# Side-chain edits in a minibinder against an Aspergillus luciferase domain-containing protein

A phenylalanine in a target loop sits at the center of this site, flanked by aliphatic side chains, histidines and an arginine. The target is a luciferase domain-containing protein from Aspergillus, possibly a single domain of it, and the binder is a helical minibinder of 73 residues.

Target sequence: MTSTAIYERRIAAGETTSFMTEDIDTLLGNLKRERATVGPHYVPILDTSFYALATRNSDIIKLAESKLELHANAIFLATESLVHRTDTTRRLQGECVHIHRLKDYSLHMVLSAVDCKKVFDAGWGQRHAFSGVTIPKVLTGGRGIDLPSEYVLIYAPRTEEEVTLVMGLIMASVRYLSGAEVQ

Starting binder sequence: MTTLEQIAEALNNNDLKAIYEKSREKLLEIQRIANEEYDDERAQKEIEALLKVLFDGVKSEEQLETIRDAIAL

Predicted structure:
């Protein structure tokens, strides 16, 4: 049993699409990372790039306060039709990704099964502790949230080049959830 | 006393520092089980146990904010 086994089963069942671009796929391979879960790494351009992505793609995403993590802004799907696009997007209430800004600048996001496997194989992430778990409404301030098994933690980027990689993963998340082109 | 029992006691005593610290400690243990021991089934059971303790024991909005900050969804 491995941390990628659940994604391998989904891939075998037909979920075979990657939402990373070829240049990001190559960059992920070049920047393979030993597994690391500790130490804050703050690269200021991460915040700037995160906010700029939402502005640049305002027809499909918007920034709002995370429904999952206190004191965090998150990227959400922008329209009601996108939020209701799939069971997954409905269960997430449209939340795609947020940055864990209080501690370590890791990112919590939803990726396709293929992209989860690629990211884990490259040492860039792990399953979020709460992936596949129903979070009770008292803890989320509204309604229970069913976190999908592809809810993952991405380790904090340490350099501007690693920010480029992580922004590429955020874009892959948005493509997966929205079905739209992302710039 | 297990970490889960310590969390329940901290909730009962309204010890916000202990609620935060012990919840973080438990989450780090669960992440180790999943990511270093590759025991996803055990990690899932431990998360469900943690959520049950937190859900059953929370008594105030102040504790709820502390819990939300600690569990870092």
């Amino acid at each position: 049993m491995t941390s990628t086994a659940i994604y391998e089963r989904r891939i075998a069942a037909g979920e075979t699409t990657s939402f990373m671009t070829e240049d990001i796929d190559t960059l992920l391979g070049n920047l393979k990372r030993e597994r690391a879960t500790v130490g804050p790494h703050y690269v200021p351009i991460l915040d700037t790039s995160f906010y700029a992505l939402a502005t640049r793609n305002s027809d499909i995403i918007k920034l709002a306060e995370s429904k999952l993590e206190l004191h965090a802004n998150a990227i959400f799907l922008a329209t009601e039709s996108l939020v209701h696009r799939t069971d997954t997007t409905r269960r997430l209430q449209g939340e795609c990704v947020h940055i864990h800004r209080l501690k370590d600048y890791s990112l919590h996001m939803v990726l396709s099964a293929v992209d989860c496997k690629k990211v884990f194989d490259a040492g860039w992430g792990q399953r979020h502790a709460f992936s596949g778990v129903t979070i009770p409404k008292v803890l989320t301030g509204g309604r229970g949230i069913d976190l999908p098994s592809e809810y993952v933690l991405i380790y904090a980027p340490r350099t501007e080049e690693e920010v480029t990689l992580v922004m590429g993963l955020i874009m892959a998340s948005v493509r997966y959830l929205s079905g739209a082109e992302v710039q | 006393m297990t970490t889960l029992e310590q969390i329940a006691e901290a909730l009962n005593n309204n010890d916000l520092k202990a609620i935060y610290e012990k919840s973080r400690e438990k989450l780090l243990e669960i992440q180790r089980i999943a990511n270093e021991e590759y025991d996803d089934e055990r990690a899932q059971k431990e998360i469900e146990a943690l959520l049950k303790v937190l859900f059953d024991g929370v008594k105030s909005e102040e504790q709820l904010e502390t819990i939300r900050d600690a569990i870092a969804l």

That phenylalanine, target Phe130, initially meets binder Leu27, Ile47, Leu51, Ile71 and Leu73. All complexes here are modeled, and all outcomes are predictions drawn from them rather than measurements. Each design edits the parent sequence, meaning the best binder so far, and is compared with it.

## 1. Leu27 to Lys

Leu27, in helix 2, rests on target Phe130. With Lys there, the design comes out about level in the prediction and is not kept. Lys27 lies against target Ala129 instead, while binder Leu50 reaches the phenylalanine, which may offset the loss.

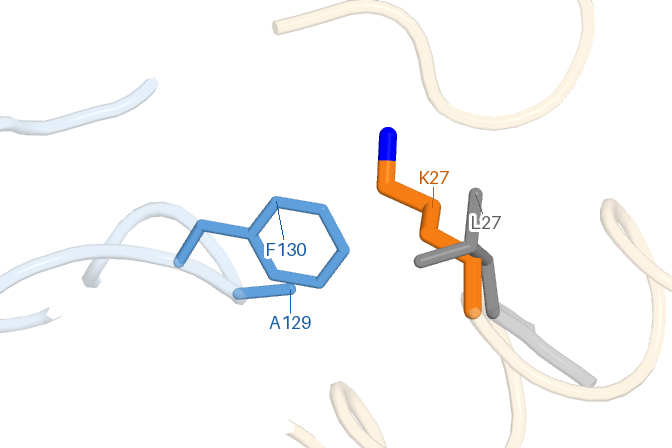
Leu27 to Lys, with the old side chain gray, the new one orange, and target Ala129 and Phe130 blue. Dashes in these pictures mark polar contacts in a single prediction; the description keeps to bonds found in a majority of the models.

## 2. Tyr38 to Thr

Tyr38, in a loop, lies over target Met1, Thr2 and Ser3. The prediction hardly moves with Thr, and the parent sequence stays. Thr38 only grazes target Ser3, suggesting that the ring's contact with the target's N-terminus contributes little.

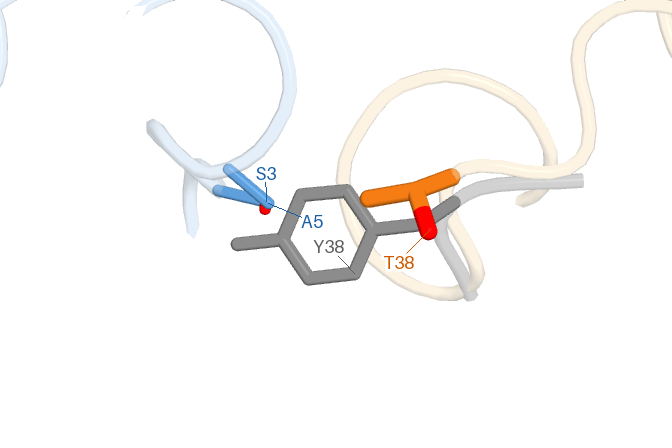
Tyr38 to Thr near target Ser3 and Ala5, with the old binder laid onto the new pose.

## 3. Ala72 to Gln

Ala72, in the C-terminal loop, hydrogen-bonds through its backbone to target His128. The Gln design comes out ahead in the prediction and becomes the parent sequence. Gln72 keeps that bond and also reaches target His100, where added packing and a hydrogen bond probably explain the gain.

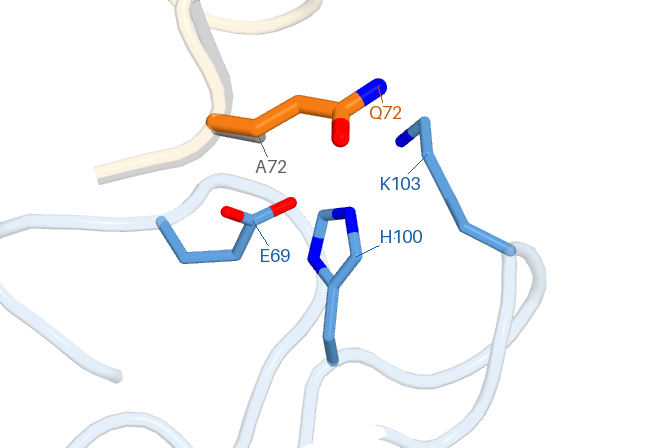
Ala72 to Gln beside target Glu69, His100 and Lys103.

## 4. Asp40 to Ala, Leu54 to Arg, Arg68 to Leu

In helix 3, Asp40 forms a salt bridge with target Arg127, and Leu54 brushes target Leu139. Arg68, in helix 4, contacts target Leu70, Leu139 and Thr140 and hydrogen-bonds to the Leu139 backbone. The design falls far behind, with no reliable placement on the target. Lost polar bonds or a new charge beside a leucine could be responsible.

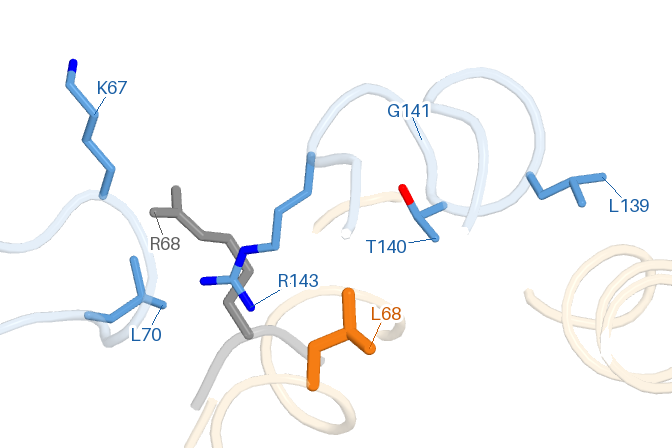
Arg68 to Leu among target Leu70, Leu139 and Thr140.

## 5. Leu27 to Gln, Tyr38 to Pro, Leu73 to Asn

Leu27 touches target Phe130, and Tyr38 target Met1 and Thr2. The terminal Leu73 nestles among target Leu68, Phe130 and Ile135, its backbone bonded to target His108, His128 and Tyr151. This combination comes out far behind in the prediction, and its pose is uncertain. Polar amides plausibly suit the hydrophobic patch poorly, though the proline may contribute.

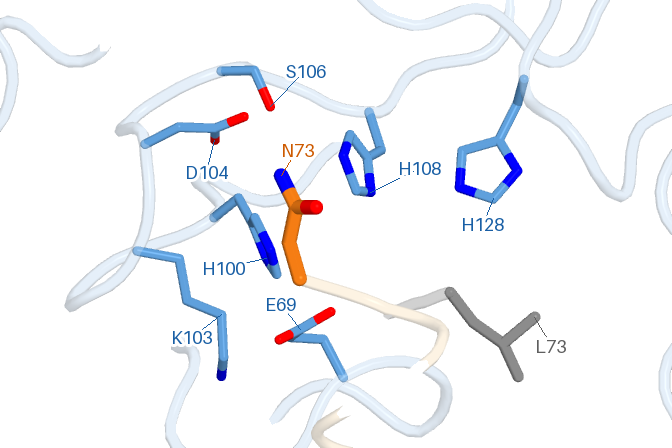
Leu73 to Asn, laid onto the earlier pose, near target His100, His108 and His128.

## 6. Tyr38 to Glu, Asp40 to Glu, Gln44 to Ile

Tyr38 contacts target Met1 and Thr2, Asp40 pairs with target Arg127, and Gln44, in helix 3, skims target Ser131 through Val133. The result is roughly a tie, so the parent sequence stands. Glu38 touches target Ser3, Glu40 bridges target Arg9 and Arg127, and Ile44 makes little contact. The extra salt bridge brings no evident net gain.

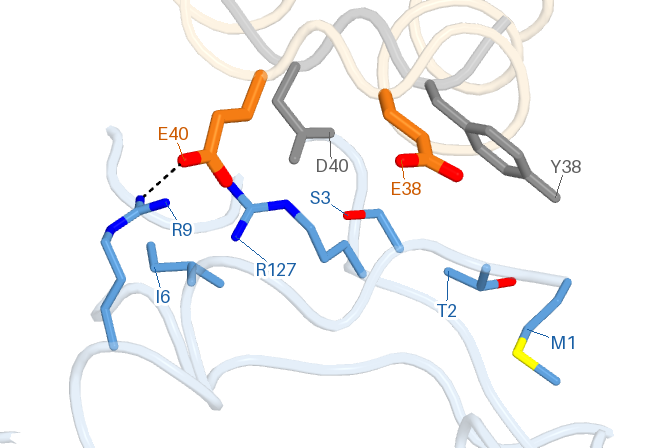
Asp40 to Glu and Tyr38 to Glu with target Ser3, Ile6, Arg9 and Arg127.

## 7. Tyr20 to Leu, Glu65 to Lys, Leu73 to Lys

Tyr20 (helix 2) and Glu65 (helix 4) lightly touch target Lys103 and Leu70, respectively, while Leu73 occupies the patch around target Phe130. The prediction puts this design far behind, without a dependable pose. A charge in place of Leu73 is a likely cause, although that edit is not isolated.

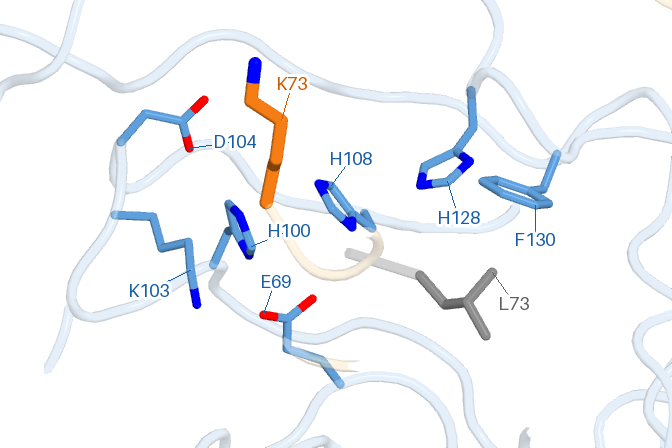
Leu73 to Lys, laid onto the earlier pose, near target His108, His128 and Phe130.

## 8. Gln72 to Ser

Gln72 hydrogen-bonds to target His100 and, through its backbone, to target His128. Ser comes out far behind in the prediction, leaving the binder's position unresolved. It may be too short to reach His100, but so is the starting Ala, so reach alone does not explain so large a drop.

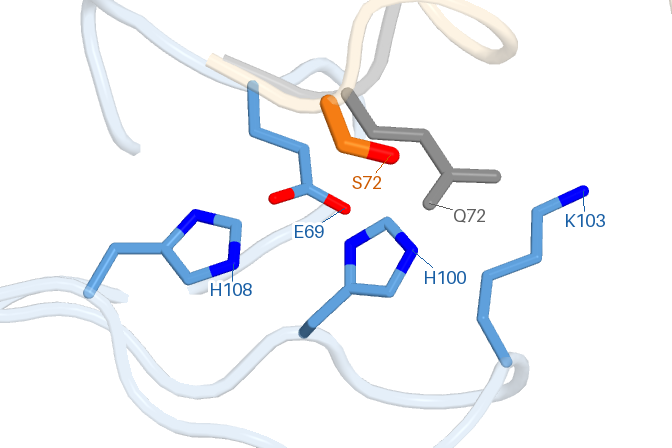
Gln72 to Ser beside target His100, Lys103 and His108.

## 9. Asn35 to Phe, Arg68 to Ile, Gln72 to Ser

Asn35, in helix 2, touches target Gln126; Arg68 bonds to the backbone of target Leu139, and Gln72 to target His100. The design comes out behind, and its pose shifts. Phe35 covers target Arg127 through Ala129, Ile68 meets target Leu70 and Arg143 without the backbone bond, and Ser72 loses target His100. The rearrangement may be why this design suffers less than Ser72 alone.

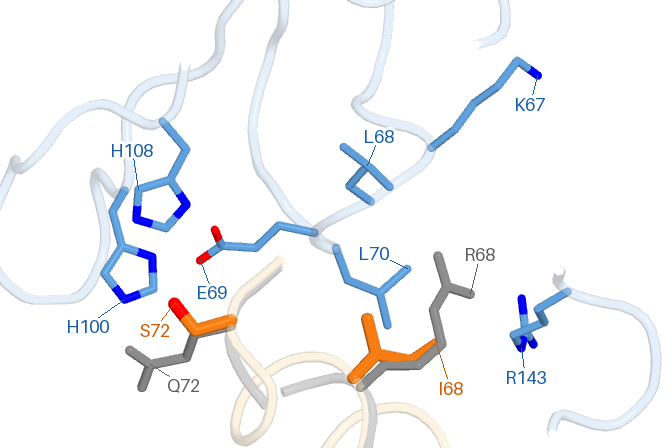
Arg68 to Ile and Gln72 to Ser with target Leu70, His100 and Arg143.

## 10. Tyr20 to Phe, Leu51 to Ile, Ile71 to Thr

Tyr20 grazes target Lys103. Leu51 (helix 3) and Ile71 (helix 4) both press on target Phe130, with Leu51 also reaching target Pro136. Together the edits land far behind in the prediction, and no convincing complex forms. The packing around Phe130 may be sensitive even to modest changes in branching or polarity.

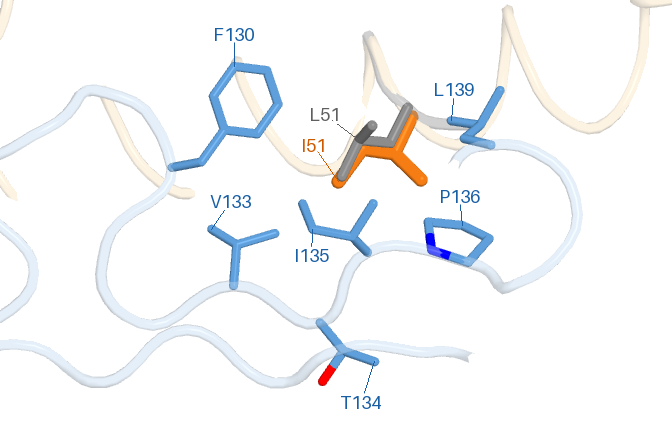
Leu51 to Ile, laid onto the earlier pose, near target Phe130, Ile135 and Pro136.

## 11. Phe55 to Ala

Phe55, in helix 3, leans on target Pro136 and Val138. Ala comes out far ahead in the prediction and is carried forward. Ala55 touches target Pro136 and Leu139, binder Leu51 gains target Ile135, and binder Arg68 bonds to the backbones of target Lys67 and Leu68. Removing the bulky ring probably lets the neighboring side chains seat better.

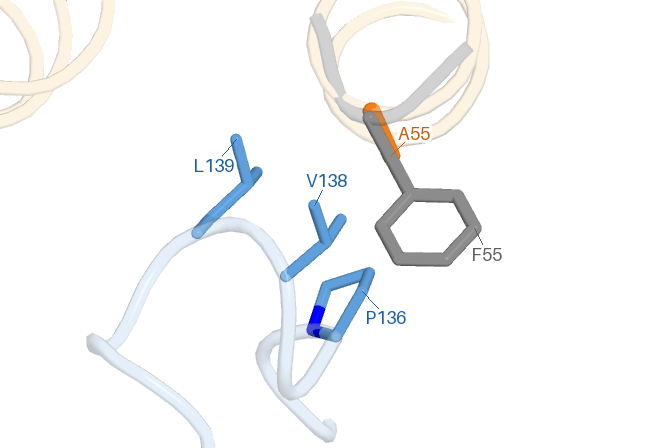
Phe55 to Ala against target Pro136, Val138 and Leu139.

## 12. Gln72 to Ala

Gln72 now lies against target His100 and Lys103. Returning to Ala puts the design behind the parent sequence, so Gln stays. Ala72 retains only the backbone bond to target His128, suggesting that the longer side chain's contacts help in this setting.

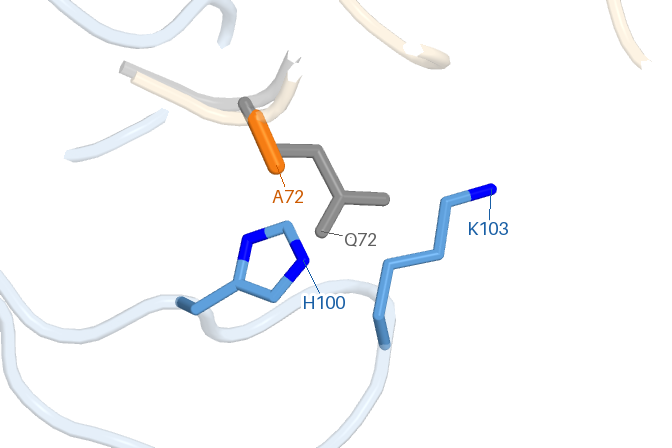
Gln72 to Ala beside target His100 and Lys103.

## 13. Ala34 to Val, Glu65 to Gln, Gln72 to Asn

Ala34, in helix 2, contacts target Met1; Glu65 skims target Leu70 and His71; and Gln72 meets target His100 and Lys103. In the prediction this design trails far behind, with no trustworthy pose. The shorter amide at position 72 may fit poorly, but the other edits cannot be excluded.

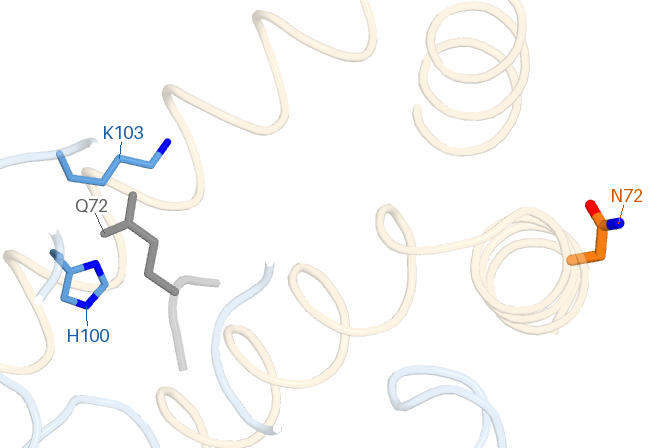
Gln72 to Asn, laid onto the earlier pose, near target His100 and Lys103.

## 14. Tyr38 to Gly, Gln44 to Glu, Ile47 to Ala

Tyr38 now just brushes target Ser3, and Gln44 bonds to the backbone of target Gly132. Ile47, in helix 3, covers target Ala129, Phe130 and Val133. The design comes out ahead, and all three edits enter the parent sequence. Gly38 remains peripheral, Glu44 forms a salt bridge with target Arg127, and Ala47 keeps target Phe130 and Val133. Binder Leu27, Ile30 and Gln31 close onto target Ala129. Both charge pairing and reduced bulk may help, though neither is tested alone.

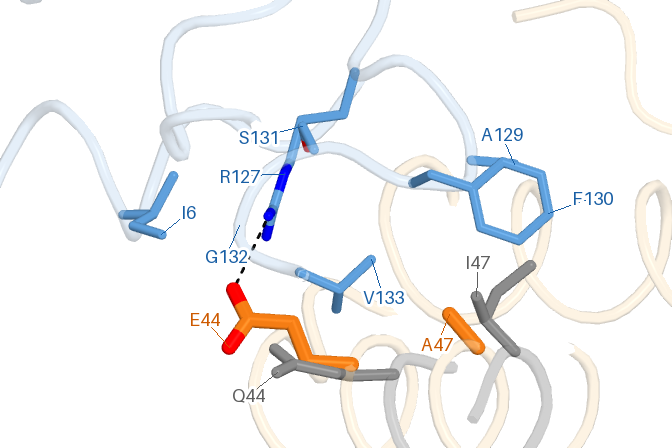
Gln44 to Glu and Ile47 to Ala with target Arg127, Ala129, Phe130 and Val133.

## 15. Ile30 to Val, Ala47 to Gly, Leu73 to Arg

Ile30, in helix 2, touches target Ala129, while Ala47 and Leu73 both meet target Phe130. These edits leave the design behind in the prediction. Val30 keeps its contact, Gly47 makes almost none, and Arg73 abandons the hydrophobic patch to pair with target Asp104. That salt bridge apparently does not repay the lost packing and binder Gln72's weakened contacts.

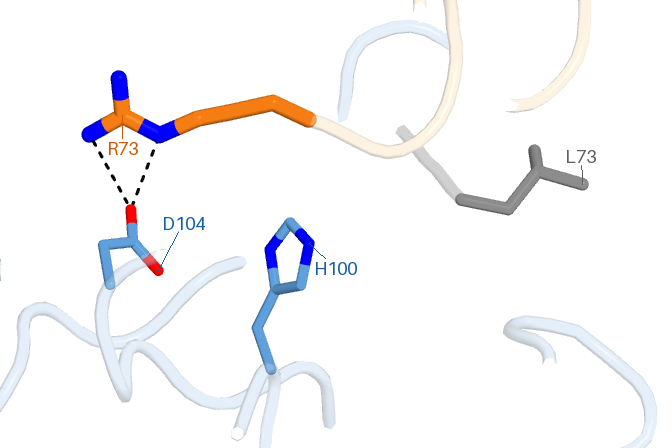
Leu73 to Arg near target His100 and Asp104, with the old binder laid onto the new pose.

## 16. Asp40 to Glu

Asp40 now touches target Ile6 and bridges target Arg9 and Arg127. Glu comes out about even and is not adopted. It keeps the first two contacts but loses target Arg127, perhaps at little cost because binder Glu44 also pairs with that arginine.

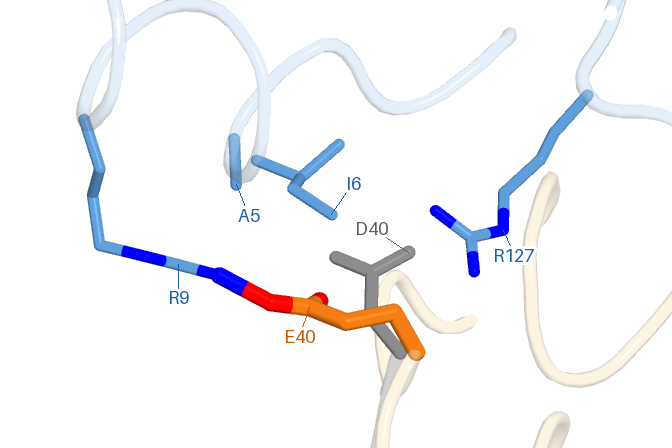
Asp40 to Glu among target Ile6, Arg9 and Arg127.

## 17. Ala34 to Ile, Glu36 to Pro, Leu51 to Arg

In helix 2, Ala34 grazes target Ser3 and Arg127, and Glu36 target Met1. Leu51 sits against target Phe130, Ile135 and Pro136. The design comes out far behind in the prediction and cannot be placed with confidence. A buried charge and a proline within a helix are both plausible causes.

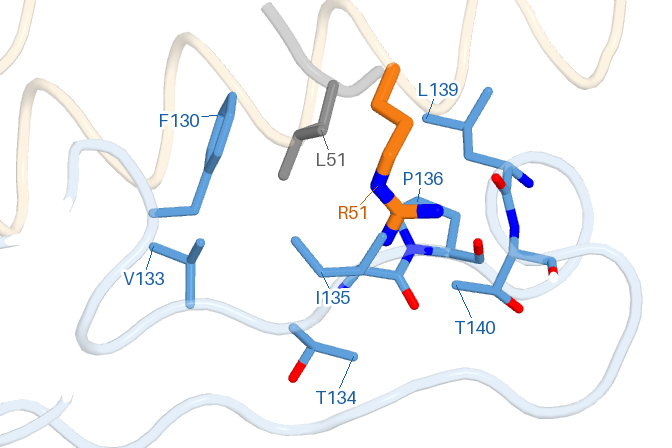
Leu51 to Arg, laid onto the earlier pose, near target Phe130, Ile135 and Pro136.

## 18. Gln72 to Ala

In the current parent sequence, Gln72 rests on target His100 and hydrogen-bonds to it. Ala comes out about level in the prediction, and Gln is retained. Ala72 again holds only the backbone bond to target His128. Improved contacts elsewhere may make Gln less important than in designs 3 and 12, since the local contacts do not explain the difference.

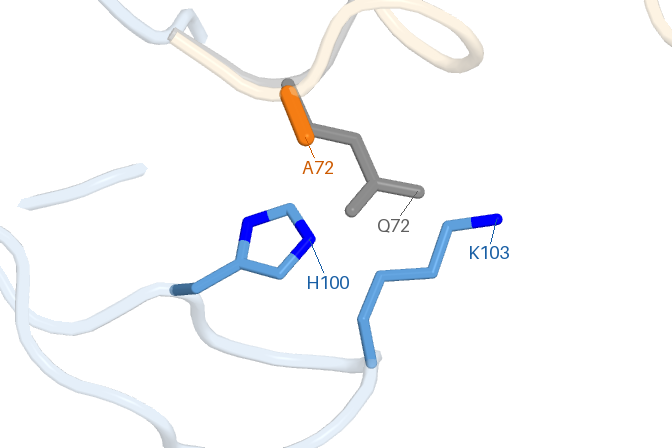
Gln72 to Ala with target His100 and Lys103.

## What the target wants from a binder

Design 14 is the best overall, far ahead of the start in the prediction and with a confidently modeled interface. It carries Tyr38 to Gly, Gln44 to Glu, Ile47 to Ala, Phe55 to Ala and Ala72 to Gln.

Final binder sequence: MTTLEQIAEALNNNDLKAIYEKSREKLLEIQRIANEEGDDERAEKEAEALLKVLADGVKSEEQLETIRDAIQL

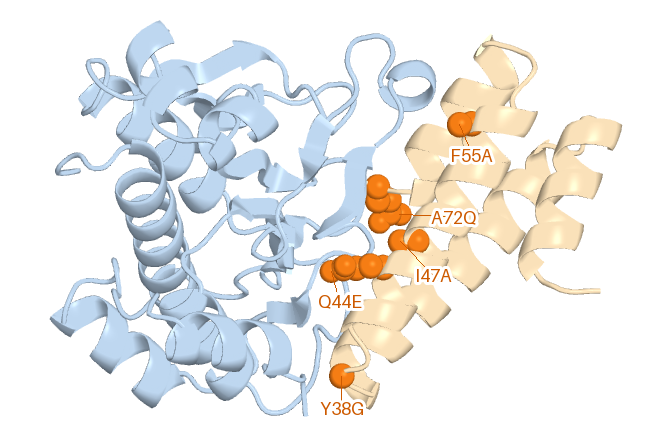
The final complex, with the target pale blue, the binder pale orange and side chains that differ from the start as orange spheres.

The predictions favor an aliphatic cluster around target Phe130, supplied by binder Leu27, Leu50, Leu51, Ile71 and Leu73, although position 27 tolerates Lys. Beside it they favor small side chains: Ala at binder position 55, the clearest single gain, and Ala at 47, supported only in combination.

At the rim, the favored design places acidic residues at binder positions 40 and 44, facing the basic patch of target Arg9 and Arg127, and bonds Arg68 to the backbone of target Leu139 and Thr140. Binder Gln72, reaching target His100, matches or beats Ala depending on context, while position 38 accepts varied side chains.

The predictions disfavor Phe at binder position 55 and Ser at 72. Designs that put polar or charged residues at 51, 71 or 73, or replace Arg68 with a hydrophobic residue, also fall behind, although each carries other edits as well.